# Nanobody changes at the HicA interface

The target is the HicA toxin of a Paenibacillus toxin-antitoxin system.

Target sequence: MSKQMSEHEAFELEKLDIERLVEQGYRICSVREHLEGAHVTWAHPDFPGENVEQHVGTASGRKWFSHILIRQLQEQRSA

Starting nanobody, numbered sequentially along the chain: QVQLVESGGGLVQAGGSLRLSCAASGFTLSTANTHWYRQAPGKEREWVAAISSRDGSAHYADSVKGRFTISRDNAKNTVYLQMNSLKPEDTAVYYCNVLATLSGGRIRSYWGQGTQVTVSS

Predicted complex (target, then binder):
Amino acid sequence: MSKQMSEHEAFELEKLDIERLVEQGYRICSVREHLEGAHVTWAHPDFPGENVEQHVGTASGRKWFSHILIRQLQEQRSA
Amino acid sequence: QVQLVESGGGLVQAGGSLRLSCAASGFTLSTANTHWYRQAPGKEREWVAAISSRDGSAHYADSVKGRFTISRDNAKNTVYLQMNSLKPEDTAVYYCNVLATLSGGRIRSYWGQGTQVTVSS
């Protein structure tokens, strides 16, 4: 990757994966932080045992899945 | 059936170069982001690089920036990882990974079997 690639372009890569997961009904079930980013684990209530692991390395990508997680928690409290 | 096959690993001296390939069948690599991960013995799997399905732009872990280059050849349905200035700490099994959308709305993570890279001092 060129050093000229913006964080916006890197975020768009992460956003594509995140939006596909949300669109298909996946929900975040765990997040593990480490030095070079976050490993996010997604689960689907209809497909037990078929979790999906995703790397999210940009600050914007981490903010994006954090908003999704907050909405998930709000939905659980409203139920 | 989606299958990913990595190749190009081997034994190389520090400072040397290798090019890894990830060839796909049953799946068009340009339709999803492709990731490279690596795993050294006794350690957790570590993300290395990715190439965007949308425009081919690439993102790298800090530990490999400036040394590794990811690219895609759509005609061969293959993603490459060019690894230059290799160091002993790059020693690992390297895996490629995609998130494929399947019928019924399933998303499934596919991994190849991996290719061993060993960098000697």

All structures and shifts in binding described here come from computation, not experiment.

## CDR2 at position 59

The first mutant carries p.His59Pro, at a CDR2 residue that rests against the target's Ala10. It outperforms the starting design in silico by a wide margin and becomes the current lead. The nanobody shifts, and Pro59 lies against target Glu9, Ala10 and Leu13. Its compact nonpolar ring may suit this helical surface, though the new pose could also contribute.

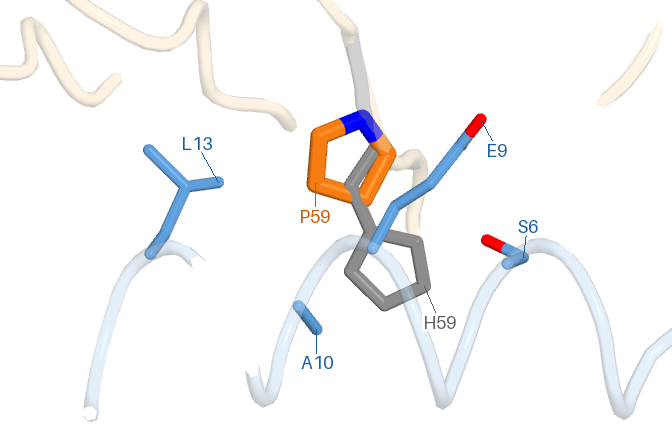
Close-up of p.His59Pro near target Ser6, Glu9, Ala10 and Leu13, with the old binder laid onto the new pose, the old side chain gray, the new one orange and target residues blue. Throughout, dashed lines are the polar contacts of just the one model drawn; only those that persist from model to model count as bonds in the text.

## CDR3 at position 107

The binder's Ile107 nestles among target Arg20, Leu21, Gln24, Tyr26 and Val52, and its backbone hydrogen-bonds to Tyr26. With p.Ile107Gly, the design underperforms badly in silico. The backbone bond survives, but the side-chain packing vanishes, the pose moves, and binder Leu99 loses its hold on target Asp17 and Arg20. This patch probably needs nonpolar bulk to cover it.

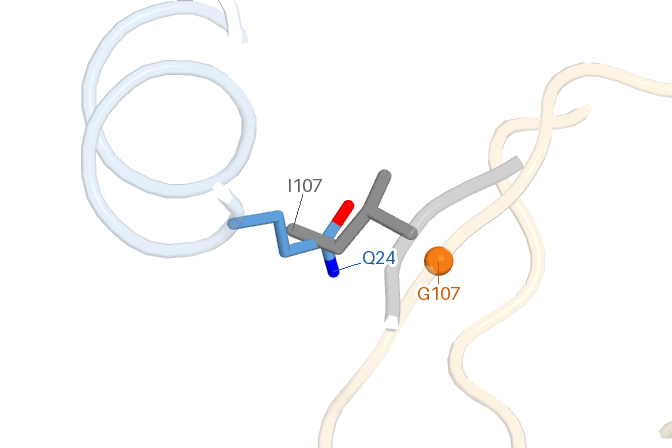
Close-up of p.Ile107Gly near target Gln24, with the old binder laid onto the new pose.

The change p.Ile107Leu swaps the same residue for an isomer that branches farther from the backbone. This mutant outperforms the current lead in silico and replaces it. Leu107 keeps the Tyr26 bond and the packing with Arg20, Leu21 and Gln24. As the pose adjusts, binder Asn33 and His35 make new contacts with target Asp17, so the benefit may lie in how leucine seats the whole nanobody.

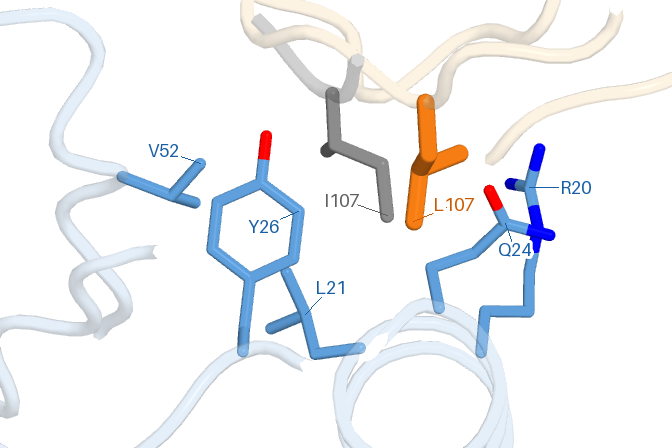
Close-up of p.Ile107Leu with target Arg20, Leu21, Gln24, Tyr26 and Val52.

## CDR2 from position 52 to 57

Next, p.Ser52Arg enlarges a small binder residue that touches target Leu13. In silico, the mutant falls far short of the current lead. Arg52 still meets Leu13 and hydrogen-bonds to the backbone of target Glu9, but binder Asn33 and Ala50 each give up a contact with Leu13. The long side chain likely crowds its neighbors.

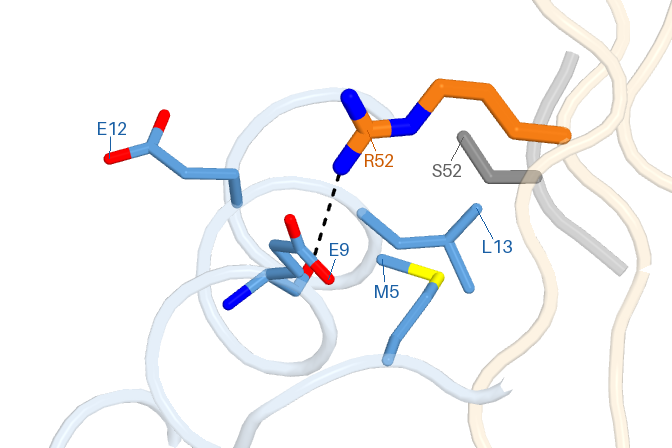
Close-up of p.Ser52Arg with target Met5, Glu9, Glu12 and Leu13.

The binder's Asp55 has no lasting contact with the target, and p.Asp55Lys reverses its charge. The result underperforms in silico. Lys55 finds no partner, although target Glu9 is nearby, and binder Ser52 slips off Leu13. A subtle disturbance of the loop is one possible cause.

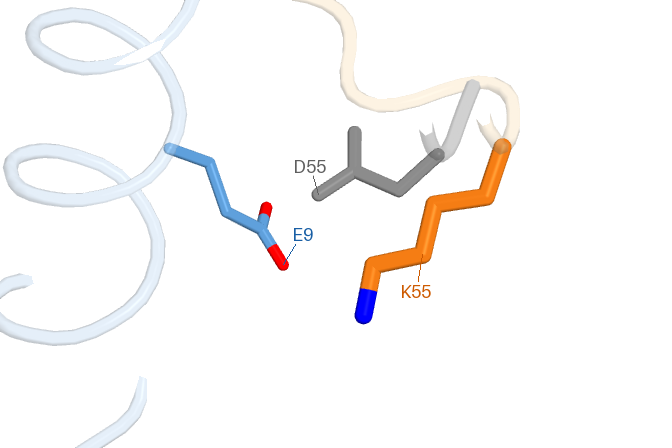
Close-up of p.Asp55Lys near target Glu9.

With p.Ser57Arg, a positive charge replaces a serine that leans on target Glu9. The mutant strongly underperforms in silico. Arg57 forms a salt bridge with Glu9 and reaches target Lys3 and Met5, but binder Arg106 loses its bridge to target Glu50. That distant loss, or repulsion from Lys3, may outweigh the new pairing.

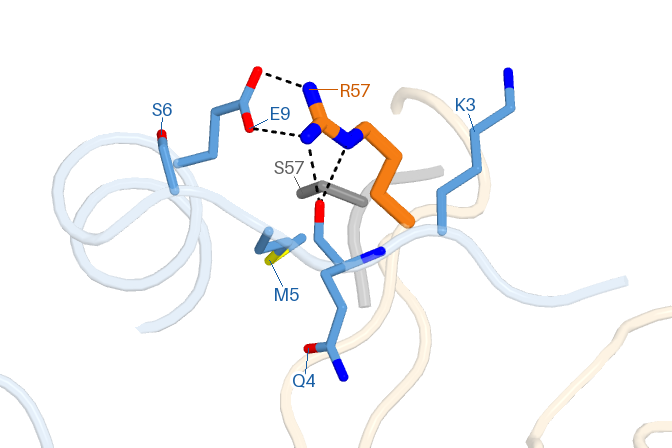
Close-up of p.Ser57Arg with target Lys3, Gln4, Met5, Ser6 and Glu9.

Another positive residue replaces the same serine in p.Ser57Lys. It also underperforms in silico, though less severely. Lys57 touches Glu9 without forming a salt bridge. Evidently an acidic neighbor is not enough to make a long, basic side chain useful here.

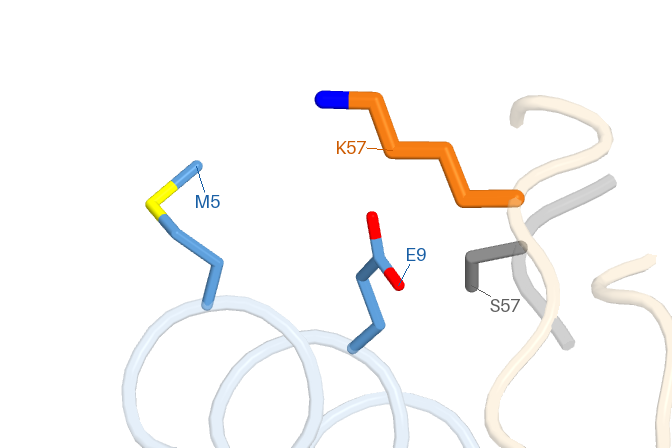
Close-up of p.Ser57Lys with target Met5 and Glu9.

## Contacts across the CDR loops

One mutant combines p.Ser57Gln, p.Leu107Gly and p.Arg108Tyr. The original residues respectively touch target Glu9, cover the patch around Leu21 and form a salt bridge with Glu50. The combination underperforms heavily in silico, and its placement on the target is uncertain. Glycine at 107 is a suspect, given its earlier result, but the effects cannot be separated.

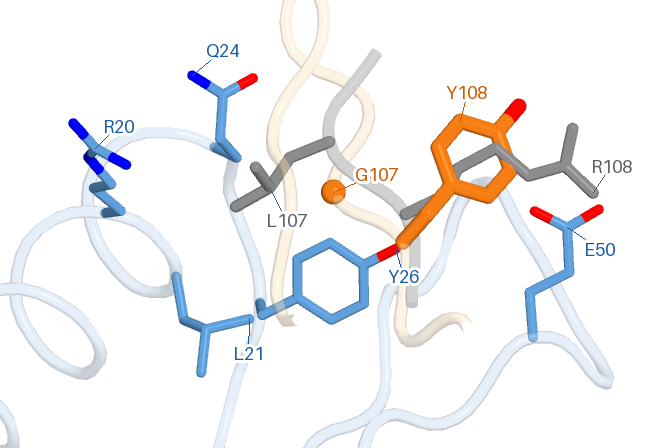
Close-up of p.Leu107Gly and p.Arg108Tyr with target Arg20, Leu21, Gln24, Tyr26 and Glu50.

In CDR1, p.Thr31Glu alters a residue that only grazes target Arg20. The mutant is level with the current lead in silico and is not kept. Glu31 remains on the fringe, apparently too far from Arg20 for the opposite charges to pair.

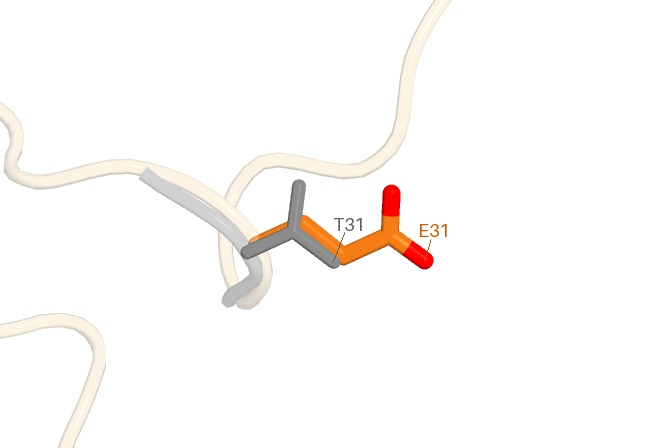
Close-up of p.Thr31Glu, with no target residue close enough to be drawn.

The binder's Ala100, in CDR3, also just brushes target Arg20. Making p.Ala100Gln produces a design that underperforms by a wide margin in silico. Gln100 adds no firm contact, while binder Asn33 and His35 lose contacts with target Asp17, and Leu99 parts from target Leu21. A small residue here may let its neighbors settle properly.

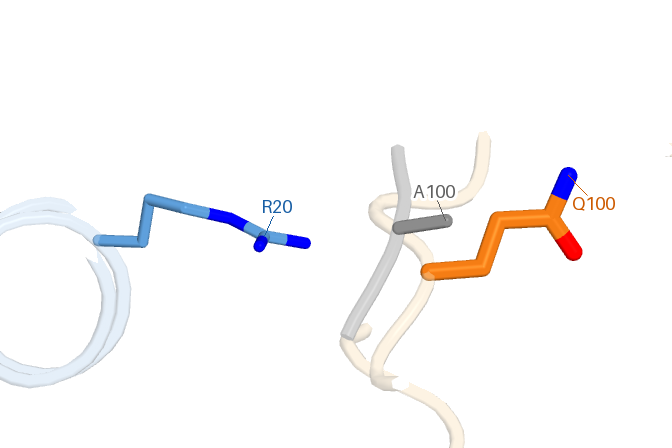
Close-up of p.Ala100Gln with target Arg20.

Back in CDR2, p.Asp55Thr makes the unpartnered aspartate neutral. In silico, this mutant underperforms the current lead. Thr55 likewise stays clear of the target, so the contacts offer no explanation. Since lysine also fares worse, aspartate may help shape the loop.

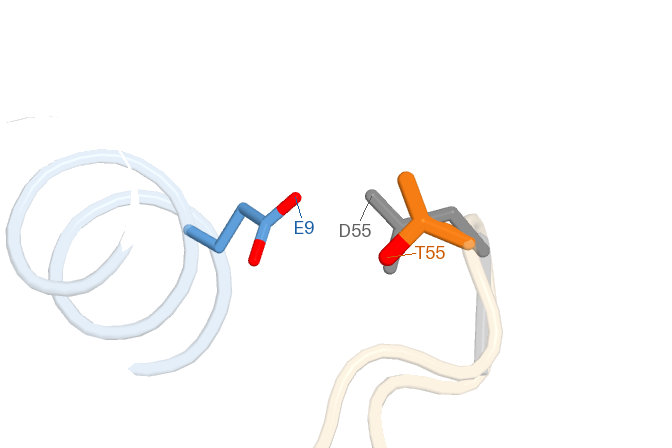
Close-up of p.Asp55Thr near target Glu9.

The change p.Ser57Tyr puts an aromatic ring where serine meets target Glu9. It performs on a par with the current lead in silico, so serine stays. Tyr57 spreads over target Ser6, Glu9 and Ala10 and hydrogen-bonds to the Ser6 backbone. The position thus seems to accept bulk better than positive charge, though extra contacts bring no predicted gain.

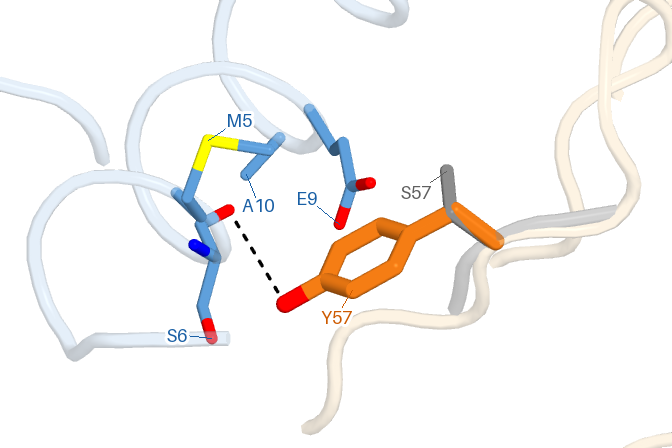
Close-up of p.Ser57Tyr with target Met5, Ser6, Glu9 and Ala10.

The next mutant joins p.Arg54Asn, p.Ala100Tyr and p.Arg108Val. In the current lead, Arg54 and Arg108 form salt bridges with target Glu12 and Glu50 respectively, while Ala100 skims Arg20. The mutant underperforms sharply in silico, with no reliable bound arrangement. Lost charge pairing and crowding at position 100 are both plausible causes, but neither is isolated.

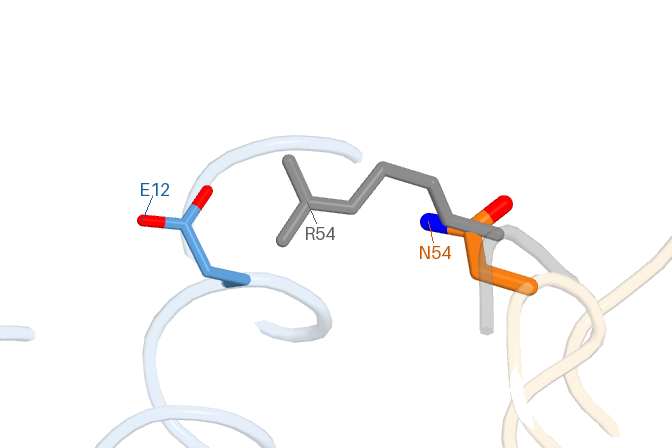
Close-up of p.Arg54Asn with target Glu12.

In CDR3, p.Gly105Ala adds a methyl group to a residue in faint contact with target Gln24. The in silico result is essentially unchanged, and glycine is retained. Ala105 has no steady partner. Binder Ser52 loses its contact with Leu13 and Arg54 its Glu12 bridge, perhaps offset by a new hydrogen bond from framework Tyr37 to the backbone of target His55.

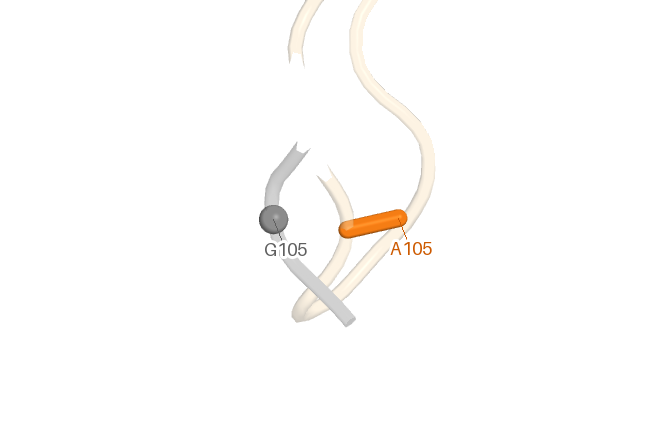
Close-up of p.Gly105Ala, with no target residue close enough to be drawn.

## The target surface around Asp17 and Leu21

The binder's Leu99 sits against target Asp17, Leu21 and Val52, with a backbone hydrogen bond to Arg20. The p.Leu99Glu mutant underperforms drastically in silico. No dependable pose emerges, probably because a negative charge fits poorly between nonpolar side chains and the acidic Asp17.

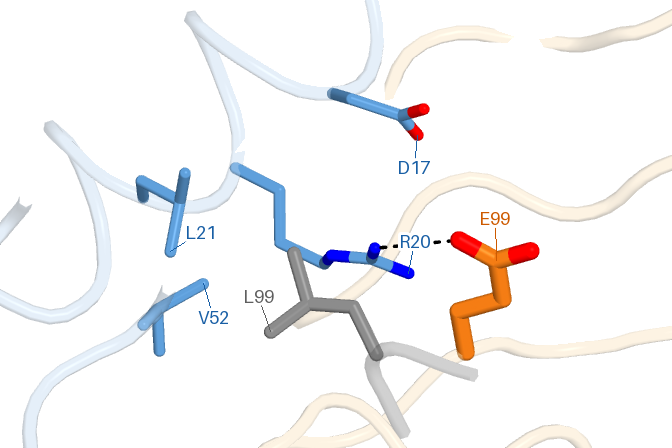
Close-up of p.Leu99Glu with target Asp17, Arg20, Leu21 and Val52.

Nearby, p.Leu107Asp puts an acid in place of the leucine that covers target Arg20, Leu21 and Gln24. The design underperforms in silico. Asp107 gains a salt bridge with Arg20 and a backbone bond to Gln24, but abandons Leu21. These polar contacts seem only partly to make up for the lost hydrophobic packing.

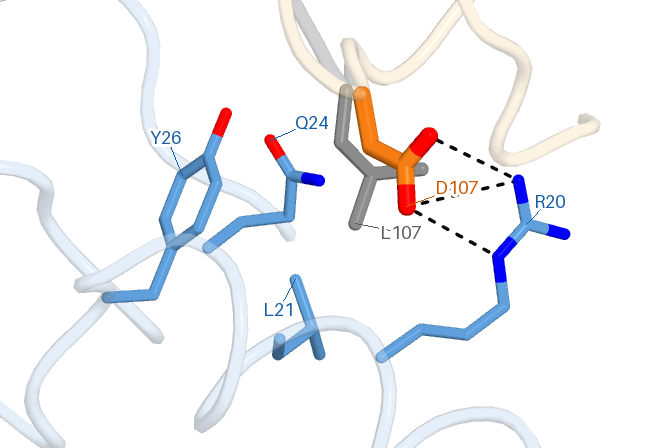
Close-up of p.Leu107Asp with target Arg20, Leu21, Gln24 and Tyr26.

The change p.His35Arg affects a CDR1 residue that hydrogen-bonds to target Asp17. In silico, it underperforms by a long way. Arg35 makes a salt bridge with Asp17, but binder Arg54 loses its own with Glu12. Arginine may be too long to fit here without straining other contacts.

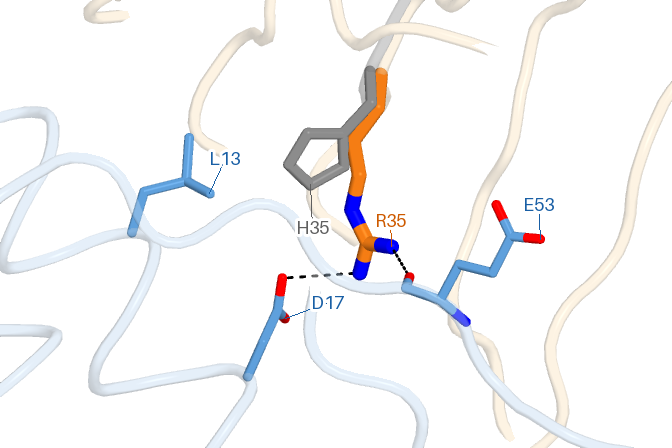
Close-up of p.His35Arg with target Leu13, Asp17 and Glu53.

## The edges of CDR2 and CDR3

Another mutant combines p.Ala58Thr, p.Pro59His and p.Leu102Gly. Beforehand, Ala58 scarcely reaches target Met5, Pro59 rests on Ala10 and Leu13, and Leu102 has no stable target contact. Together the changes outperform the current lead in silico, and all are carried forward.

His59 now touches target Glu9 and Ala10, while Thr58 and Gly102 have no steady partners. Binder Tyr37 gains its bond to the target His55 backbone, whereas His35 loses Asp17 and Ala50 loses Leu13. These contacts do not readily explain the gain, and no single change can be credited. The return of histidine suggests that proline's earlier advantage may depend on its surroundings.

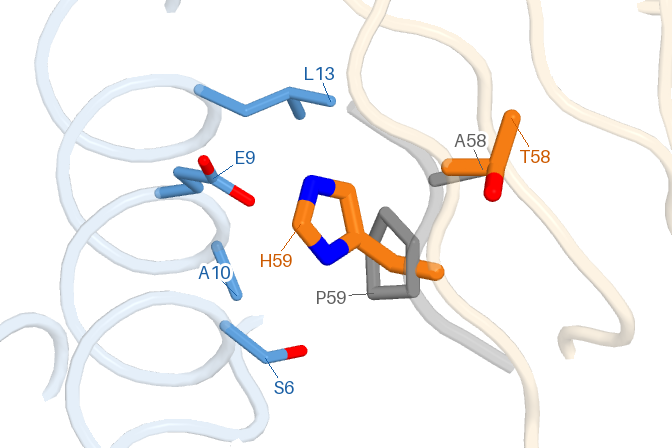
Close-up of p.Pro59His and p.Ala58Thr with target Ser6, Glu9, Ala10 and Leu13.

On this new background, p.Gly105Lys replaces the glycine that lightly brushes target Gln24. The mutant roughly matches the current lead in silico and is set aside. Lys105 likewise only grazes Gln24. Together with the alanine result, this suggests a tolerant position facing the solvent.

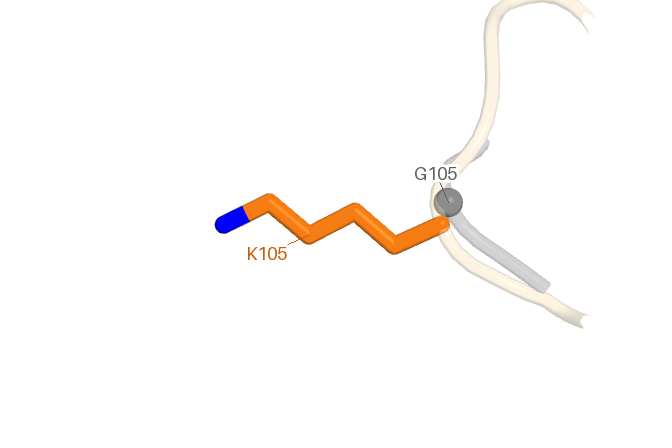
Close-up of p.Gly105Lys, with no target residue close enough to be drawn.

## The interface as a whole

The best design carries p.Ala58Thr, p.Leu102Gly and p.Ile107Leu, with position 59 back at histidine. It far outperforms the starting nanobody in silico, and its interface is predicted with confidence.

Final sequence: QVQLVESGGGLVQAGGSLRLSCAASGFTLSTANTHWYRQAPGKEREWVAAISSRDGSTHYADSVKGRFTISRDNAKNTVYLQMNSLKPEDTAVYYCNVLATGSGGRLRSYWGQGTQVTVSS

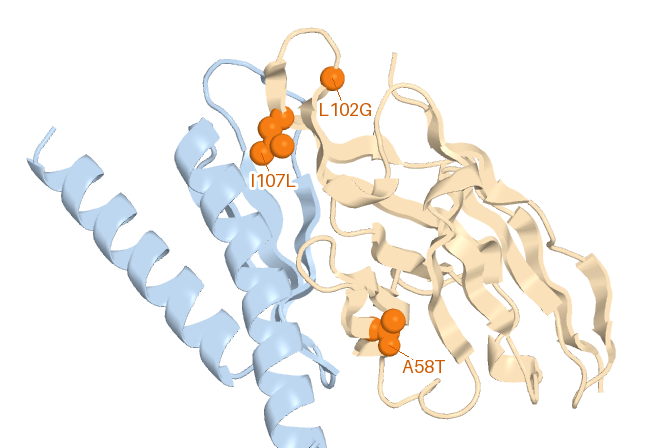
The final complex, with the target pale blue, the binder pale orange and side chains that differ from the start shown as orange spheres.

The predictions favor hydrophobic side chains at binder positions 99 and 107, covering target Leu21 and its neighbors, with leucine the best of those tried at 107. They also favor small residues at 52 and 100, and aspartate at 55 despite its closeness to target Glu9. Binder Asn33 engages target Leu13 and Asp17, while histidine or proline at 59 covers Ala10.

Around this core, the modelled salt bridges pair binder Arg106 and Arg108 with target Glu50, framework Glu44 with Arg32, and framework Arg45 with Glu53. Binder Tyr37 and Trp47 meet target His55. None of these binder residues is changed on its own, so their individual value is uncertain.

The predictions disfavor glycine at 107, acids at 99 or 107, arginine at 35 or 52, and positive charge at 57. On this target, they reward preserving close nonpolar packing over adding a new salt bridge.